# Fitting a nanobody to a charged pocket on a pyrophosphokinase

A pocket that mixes charged and aromatic side chains poses an awkward problem: a binder must cover the nonpolar surfaces without leaving buried charges short of partners. The target here is 2-amino-4-hydroxy-6-hydroxymethyldihydropteridine pyrophosphokinase from Hyphomicrobium, and the binder is a 126-residue nanobody with three binding loops, CDR1, CDR2 and CDR3.

Target sequence: MSNCIIALGSNLGDKAANIDKAIALLTEPGDVKLVDRSRNYATEPWGKTDQDWFINAAIAVTTKLAPKDLLARCKDIERRMGRVPTEKWGPRIIDLDLLVYGNVAMDDPVLVLPHPHIGARAFVLAPLMDIAPDRVIAGRRVRDMHAAIDATGVRAVD

Starting nanobody: EVQLVESGGGVVQPGGSLRLSCAASGFTFRGYDMYWYRQAAGIERELIASIEFDGFTNYVDSVKGRFTISRDNSENTMYLQMNSLRAEDTGLYYCAKDEIPAGYVGIFSYGSELVWGQGTLVTVSS

Modelled complex:
């Protein structure tokens, strides 16, 4: 049984409801169990000034699914909720990204664990502070990574 | 160096068939989602089909049932089988891949771009 961290994001439709639905779909079969859930965070768009704000969250889960099977579950949920391939940056209903899988270090072409960019994104670190502030990921504590980054434009929402 | 090289384009009559190939090199092919785009004269490139790292496929409605995307990870090659070709299928066909591996695509891929091949010309004319 491994303690995993999954990041979620949505910028289309009822964003908070999309995150709720994704978590429900992930845990409904019973082989992925929710341990903790962050608040939702609103994040200013970057790269495109006319996009809506993203809502981001993070969850801690336990599972016996292997890392690539958990990835496949996340991809299945994204496909079921409607990920449309109109352009690389077309409308997204939901994204689920596997950040950490227990203490597994993995450098596979389809999956790198821990995710190498966790420390570079405030919209990832802010939700992680809610659920795992003392977790050490690739030699860095979440609270230390969060303290080192500019969190301007990322805000908790009700 | 990353390279995507399309081939198999040509001139074909309406109702005919063509098979396009995209030979990939310079990256770990099996770890990436792959795409076919086409561009008619004076129009922006449009996505027509995708095949994800695990073989999951998507098609736009205008080609669904007529075109089949596939991949062969042992040959580092993606294919597009085009059947029942129509005049409106005429254009330059591009192979593309995400800049980043499939496991990174999601909340971390904001601002990343596609990597493109040179294109292969398909002309459907009577």
């Amino acid at each position: 049984m491994s303690n995993c961290i999954i990041a979620l994001g949505s910028n289309l439709g009822d964003k908070a409801a999309n995150i709720d639905k994704a978590i429900a779909l992930l845990t409904e079969p019973g082989d992925v169990k929710l341990v903790d859930r962050s608040r939702n965070y609103a994040t200013e768009p970057w790269g495109k000034t006319d996009q809506d704000w993203f809502i981001n969250a993070a969850i801690a889960v336990t599972t016996k699914l292997a890392p690539k099977d958990l990835l496949a579950r996340c991809k299945d949920i994204e496909r079921r909720m409607g990920r449309v391939p109109t352009e690389k940056w077309g409308p997204r209903i939901i994204d689920l990204d596997l950040l950490v899988y227990g203490n597994v270090a993995m450098d596979d072409p389809v999956l790198v664990l821990p995710h190498p960019h966790i420390g570079a994104r405030a919209f990832v670190l802010a939700p992680l502070m809610d659920i795992a502030p003392d977790r050490v990921i690739a030699g860095r504590r979440v609270r230390d990574m969060h303290a080192a980054i500019d969190a301007t434009g990322v805000r908790a929402v009700d | 160096e990353v390279q995507l090289v399309e081939s198999g384009g040509g001139v074909v009559q309406p109702g005919g068939s063509l098979r396009l190939s995209c030979a990939a090199s310079g990256f770990t092919f099996r770890g990436y989602d792959m795409y076919w785009y086409r561009q008619a004269a004076g129009i922006e490139r449009e996505l027509i089909a995708s095949i994800e790292f695990d073989g999951f496929t998507n098609y736009v409605d205008s080609v669904k049932g007529r075109f089949t995307i596939s991949r062969d990870n042992s040959e580092n090659t993606m294919y597009l089988q085009m059947n029942s070709l129509r005049a409106e299928d005429t254009g330059l066909y591009y192979c593309a891949k995400d800049e980043i591996p499939a496991g990174y695509v999601g909340i971390f891929s904001y601002g990343s771009e596609l990597v493109w091949g040179q294109g292969t010309l398909v002309t459907v004319s009577s």

Every structure and every change in binding described here is computed by a model, and none is measured. Numbering runs sequentially along each chain and follows no antibody scheme. Each mutant is built on and compared with the baseline, the best design up to that point.

## CDR3 at the rim and inside the pocket

G103P is predicted to be favorable for binding. The binder's G103 makes a backbone hydrogen bond with target V110, whereas the proline rests against target V110 and L111. Its nonpolar ring suits these neighbors and may also stiffen the loop in a useful shape. G103P joins the baseline.

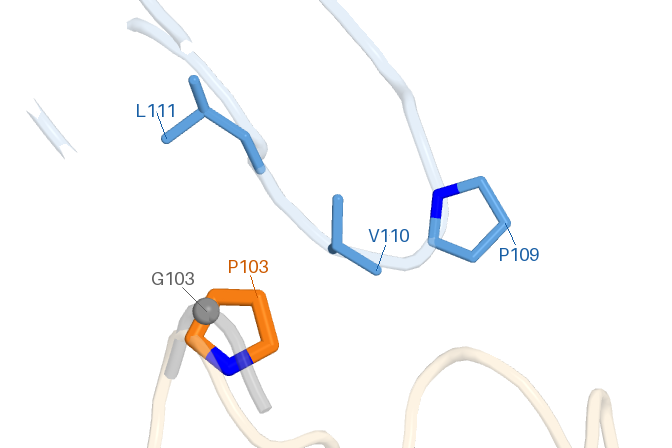
G103P beside target P109, V110 and L111, with the old side chain in gray, the new one in orange and target residues in blue. Each close-up shows one of several predicted models, with close polar atoms joined by dashes; the text follows the consensus of the predictions, so the two can differ.

Modeling suggests that, with R30T and F108L, the binder loses a great deal of affinity. Binder R30 forms a salt bridge with target D108 and lies against P109, while threonine only grazes target V110. Binder F108 nestles among target L99, H115, H117, R121 and V124. Leucine gives up L99 and H117, although it adds a backbone hydrogen bond to target D97, and binder I107 gains target A7, L8 and G9. Either the lost charge pair or the missing ring could be responsible, and neither replacement is kept.

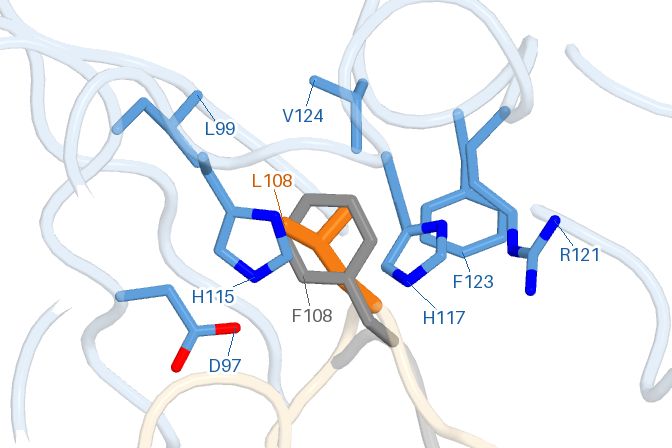
F108L among target D97, L99, H115, H117, R121 and V124.

In the G106P mutant, the predicted bond with the target is far weaker than in the baseline. Glycine and proline both merely brush target D95 and D97, but the binder shifts position, losing the salt bridge from its R30 and the contact between its P103 and target L111. Proline restricts the backbone, so the loop may need a conformation here that glycine allows.

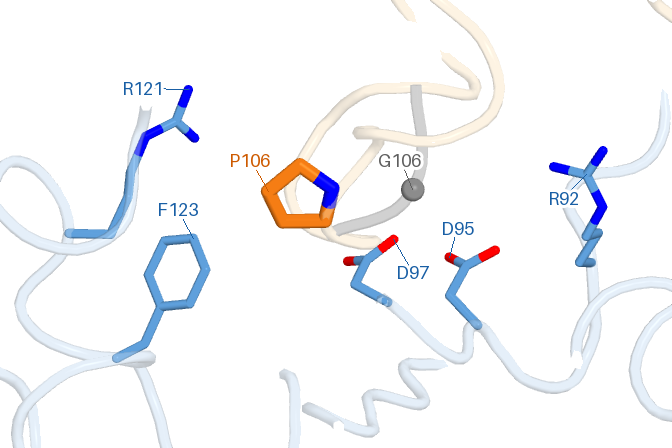
G106P near target R92, D95 and D97.

With S112Q applied, binding is expected to be sharply reduced. Neither serine nor glutamine holds a lasting contact with the target, so the contacts do not explain this loss.

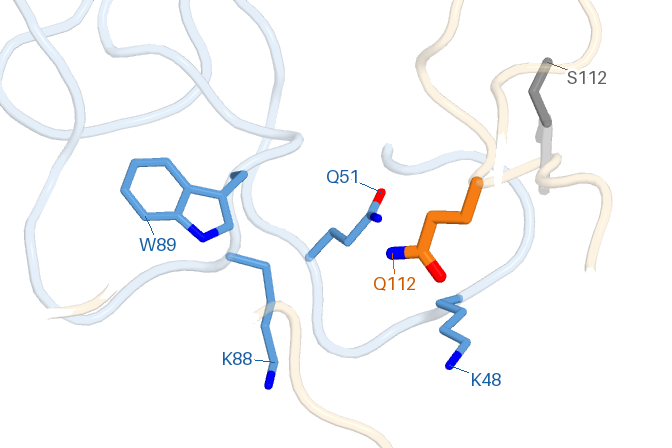
S112Q with target K48, Q51, K88 and W89.

As long as V105D and G106E are included, the binder is predicted to fall far short of the baseline. At binder position 105, a backbone hydrogen bond to target R92 gives way to a hydrogen bond with target H115. The new E106 forms salt bridges with target K75 and R92, but also sits close to the acidic E78 and D95. Repulsion and the cost of burying charge may outweigh the new pairings, though the two replacements cannot be judged separately.

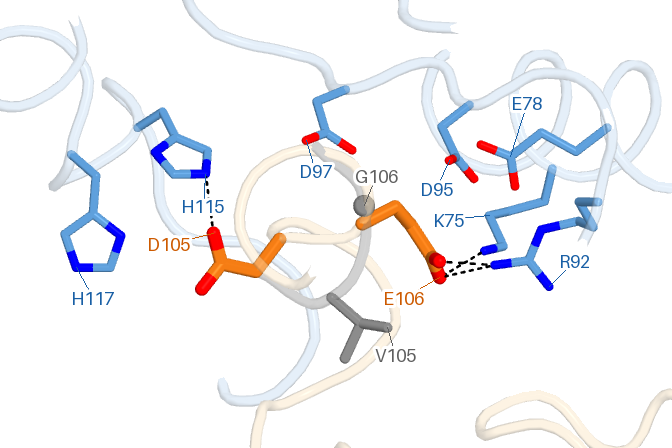
V105D and G106E among target K75, E78, R92, D95 and H115.

If S109W and E113W are engineered into this binder, the target is expected to find it a looser partner. Neither position engages the target steadily before or after, and binder Y104 loses touch with target V112 and H115. The bulky rings may disturb the loop while adding no interface of their own.

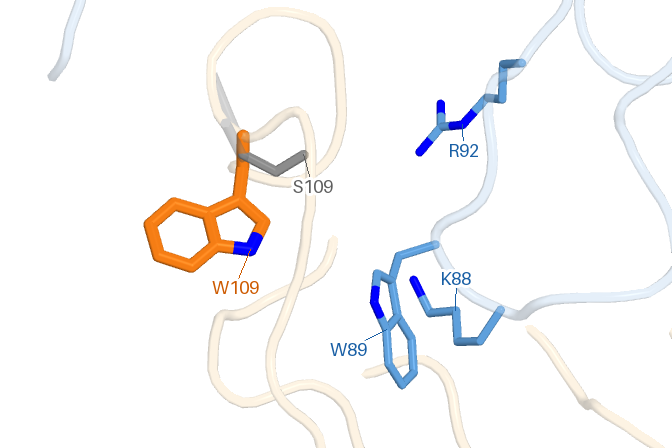
S109W with target K88, W89 and R92.

F108N together with E113D is computed to be unfavorable. The binder shifts, and its N108 leaves the phenylalanine's site to lie against target F54 and F123 and hydrogen-bond with N56. Binder position 113 still has no stable partner. New contacts from binder P103, Y104 and I107 do not rescue the mutant, which fits a preference for the ring at 108 without proving it.

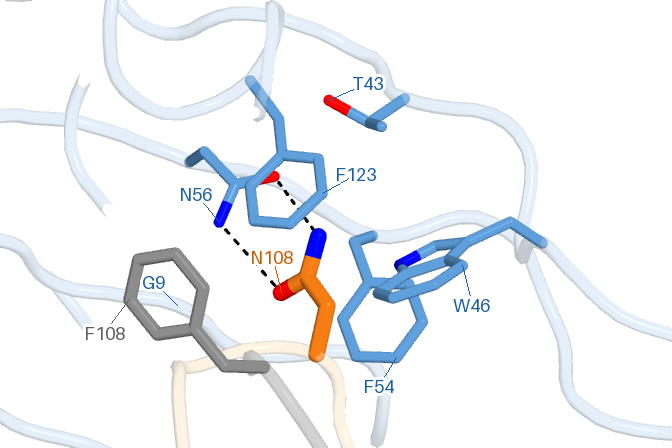
F108N near target F54, N56 and F123, with the old binder laid onto the new pose.

## The pocket's acidic wall and the CDR1 edge

Modeling suggests that, upon F56Y and Y110R, the binder gains affinity. Binder position 56 lies against target R79 with either ring. At binder position 110, arginine gives up the tyrosine's contact with target F123, keeps F54 and adds a salt bridge to D95. Elsewhere, binder L114 meets target K88, binder Y104 loses target V112, and binder E44 approaches the like-charged target E87. The salt bridge is a plausible source of the gain, but neither replacement is tested alone. Both enter the baseline.

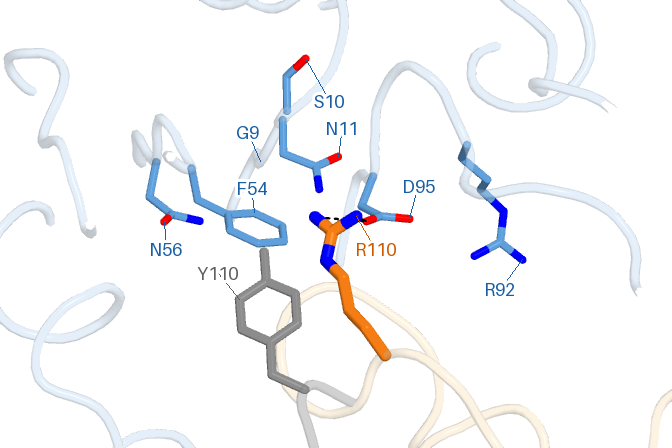
Y110R near target F54, R92 and D95.

In the mutant carrying T28Y and Y104I, modeled binding is far weaker than in the baseline. Binder position 28 stays against target P109, but nearby R30 loses its hold on target D108 and P109. Binder I104 touches target H115 and P116, where the tyrosine covers P116 and H117. The damage could arise in either loop.

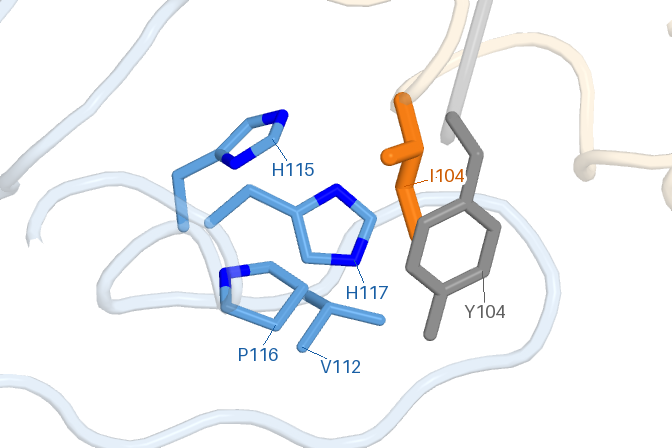
Y104I beside target V112, H115, P116 and H117.

With T28L alone applied, predicted binding is greatly reduced. Leucine touches target P109 just as threonine does, and the only contact lost is between binder L114 and target K88. That hardly accounts for so large a drop, though the result suggests that a small polar side chain suits this edge.

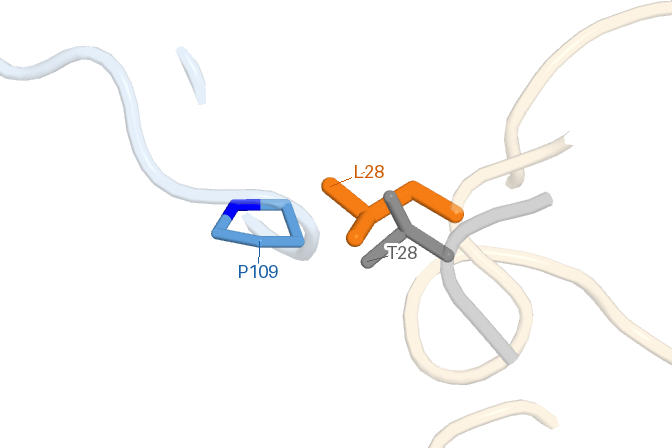
T28L beside target P109.

## Target W89 and P109, on the flanks of the site

As long as Y35I is included, the binder is expected to track the baseline closely. Both side chains lean on target W89, so an aromatic ring seems dispensable here. Binder N58 loses W89 and binder L114 loses target K88, perhaps offset by binder E44 parting from target E87. The baseline keeps Y35.

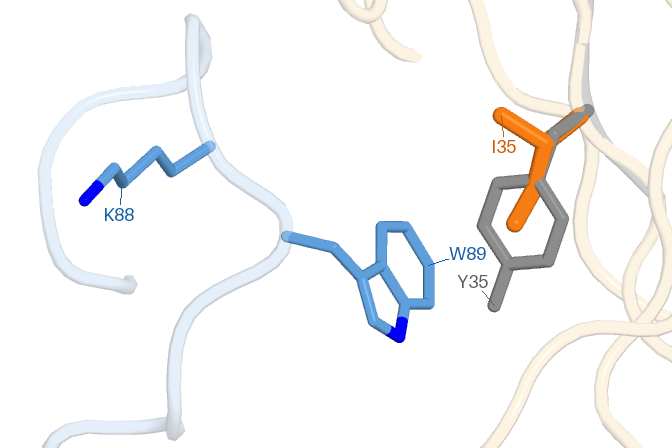
Y35I beside target K88 and W89.

If T28Y and Y35R are built into the binder, the target is predicted to find it a much looser partner. Binder R35 makes no steady contact in place of the tyrosine's with target W89. Binder Y28 still meets target P109, but R30 again lets go of target D108 and P109, and binder F53 loses target L71, despite some gains in CDR3. Both mutants containing T28Y lose the R30 contacts, hinting that the large ring displaces its neighbor.

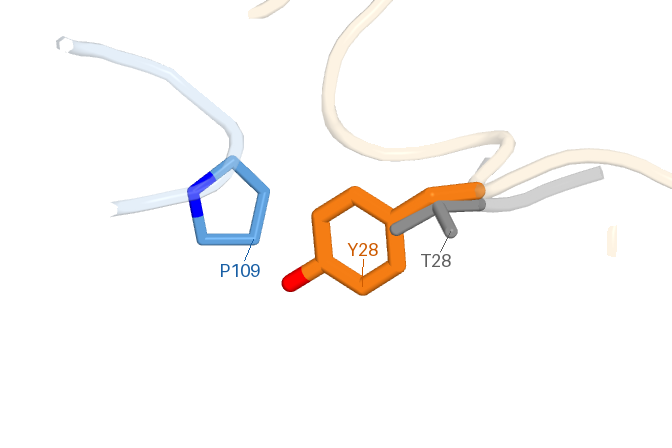
T28Y beside target P109.

## Charge in and around the pocket

T28Q with R110V is unfavorable in the prediction. Glutamine maintains the contact with target P109. Valine, short and uncharged, gives up target F54 and the D95 salt bridge, and only skims W46 and Q51. This fits a useful role for binder R110, but position 28 is sensitive too and may share the blame.

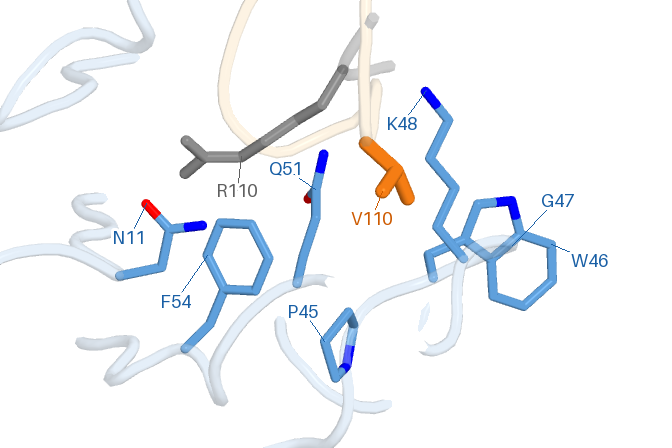
R110V near target W46, Q51 and F54.

Modeling suggests that R30I and G106R together cost the binder much of its affinity. Isoleucine keeps target P109 but cannot pair with D108. Binder R106 forms a salt bridge with target E78 while approaching the positive K75 and R92, mirroring the conflict seen with glutamate. Either charge at 106 appears to meet repulsion, although neither is tested alone.

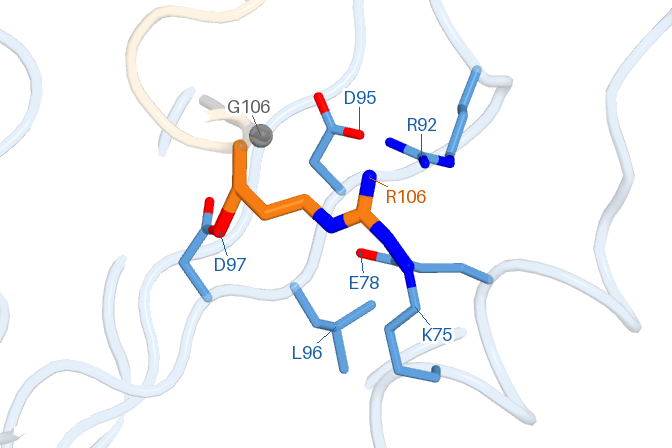
G106R among target K75, E78, R92 and D95.

## The binder surface facing target W89

In the mutant with S50P and V105L, the predicted bond is stronger than in the baseline. Proline drops the serine's hydrogen bond to target W89 but stays against its ring system. Leucine, like valine, makes only glancing contact with target R92 and D97. A better nonpolar fit on W89 is possible, but the contacts do not reveal which replacement helps. Both are carried forward.

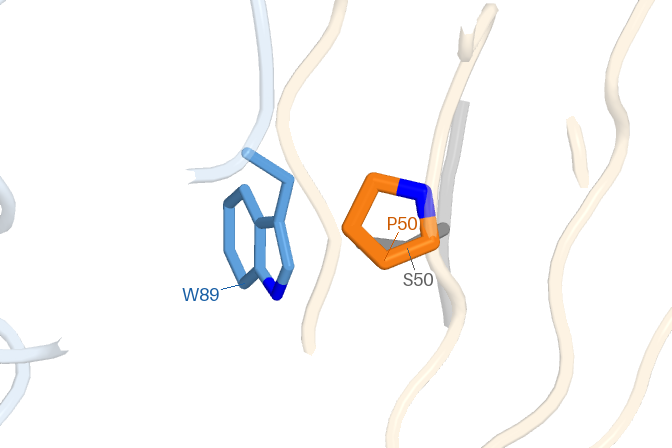
S50P beside target W89.

With Y35R applied, computed binding is maintained. In this baseline, tyrosine and arginine alike scarcely reach target W89, which may explain the tolerance. The result also points toward T28Y as the cause of the earlier paired loss, although the background has since changed. Y35 stays.

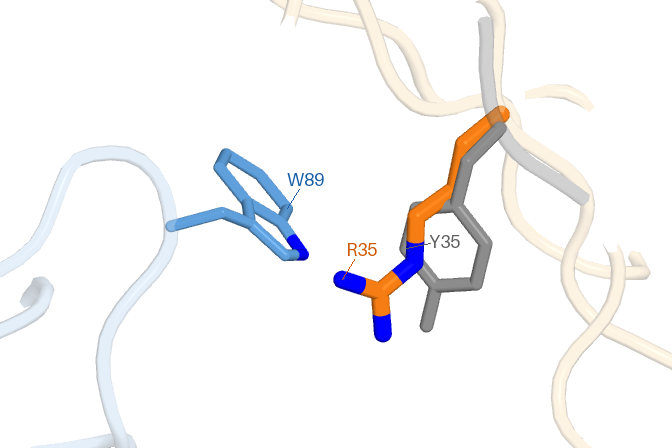
Y35R beside target W89.

## What this target wants from a binder

The best design overall carries S50P, F56Y, G103P, V105L and Y110R. It is predicted to bind far better than the starting nanobody, and its interface is modeled with confidence.

Final nanobody: EVQLVESGGGVVQPGGSLRLSCAASGFTFRGYDMYWYRQAAGIERELIAPIEFDGYTNYVDSVKGRFTISRDNSENTMYLQMNSLRAEDTGLYYCAKDEIPAPYLGIFSRGSELVWGQGTLVTVSS

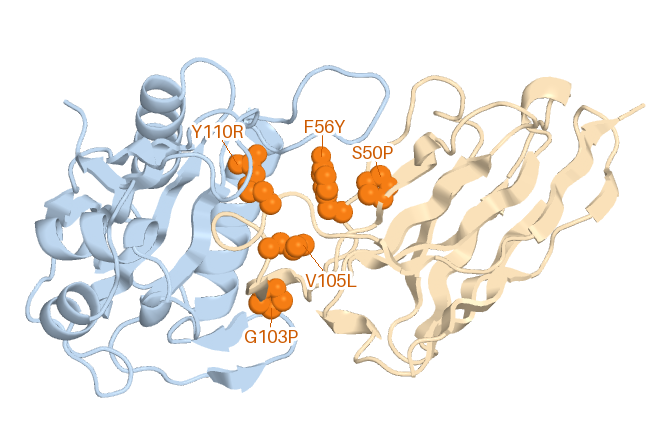
The whole final complex, with the target in pale blue, the binder in pale orange and side chains that differ from the start as orange spheres.

The predictions favor a CDR3 that presents rings and nonpolar side chains. Binder P103, the only gain shown in isolation, sits on target P109 and V110, and binder Y104 covers target H115, P116 and H117. Binder I107 meets target D97 and F123, while binder F108 fills the site formed by target L99, H115, H117, R121 and V124. Arginine is favored at binder position 110 in combination with Y56, although its salt bridge to target D95 is not among the final design's main contacts. Binder P50 and L105 are likewise favored as a pair.

Around the pocket, the favored design matches charges: binder R30 with target D108, binder E52 with target K75, R79 and R83, and binder D54 with target R79. The binder's aromatic F53 and Y56 lie along target K75 and R79 respectively, and its L47, P50 and N58 cradle target W89. Binder position 35 tolerates quite different side chains.

The predictions argue against enlarging binder T28, breaking the R30 salt bridge, shrinking F108, or putting proline or a charge at G106, though much of this evidence comes from paired replacements. They also disfavor glutamine at 112 and the pair of tryptophans at 109 and 113, so a loop residue with no target contact is not necessarily free to change.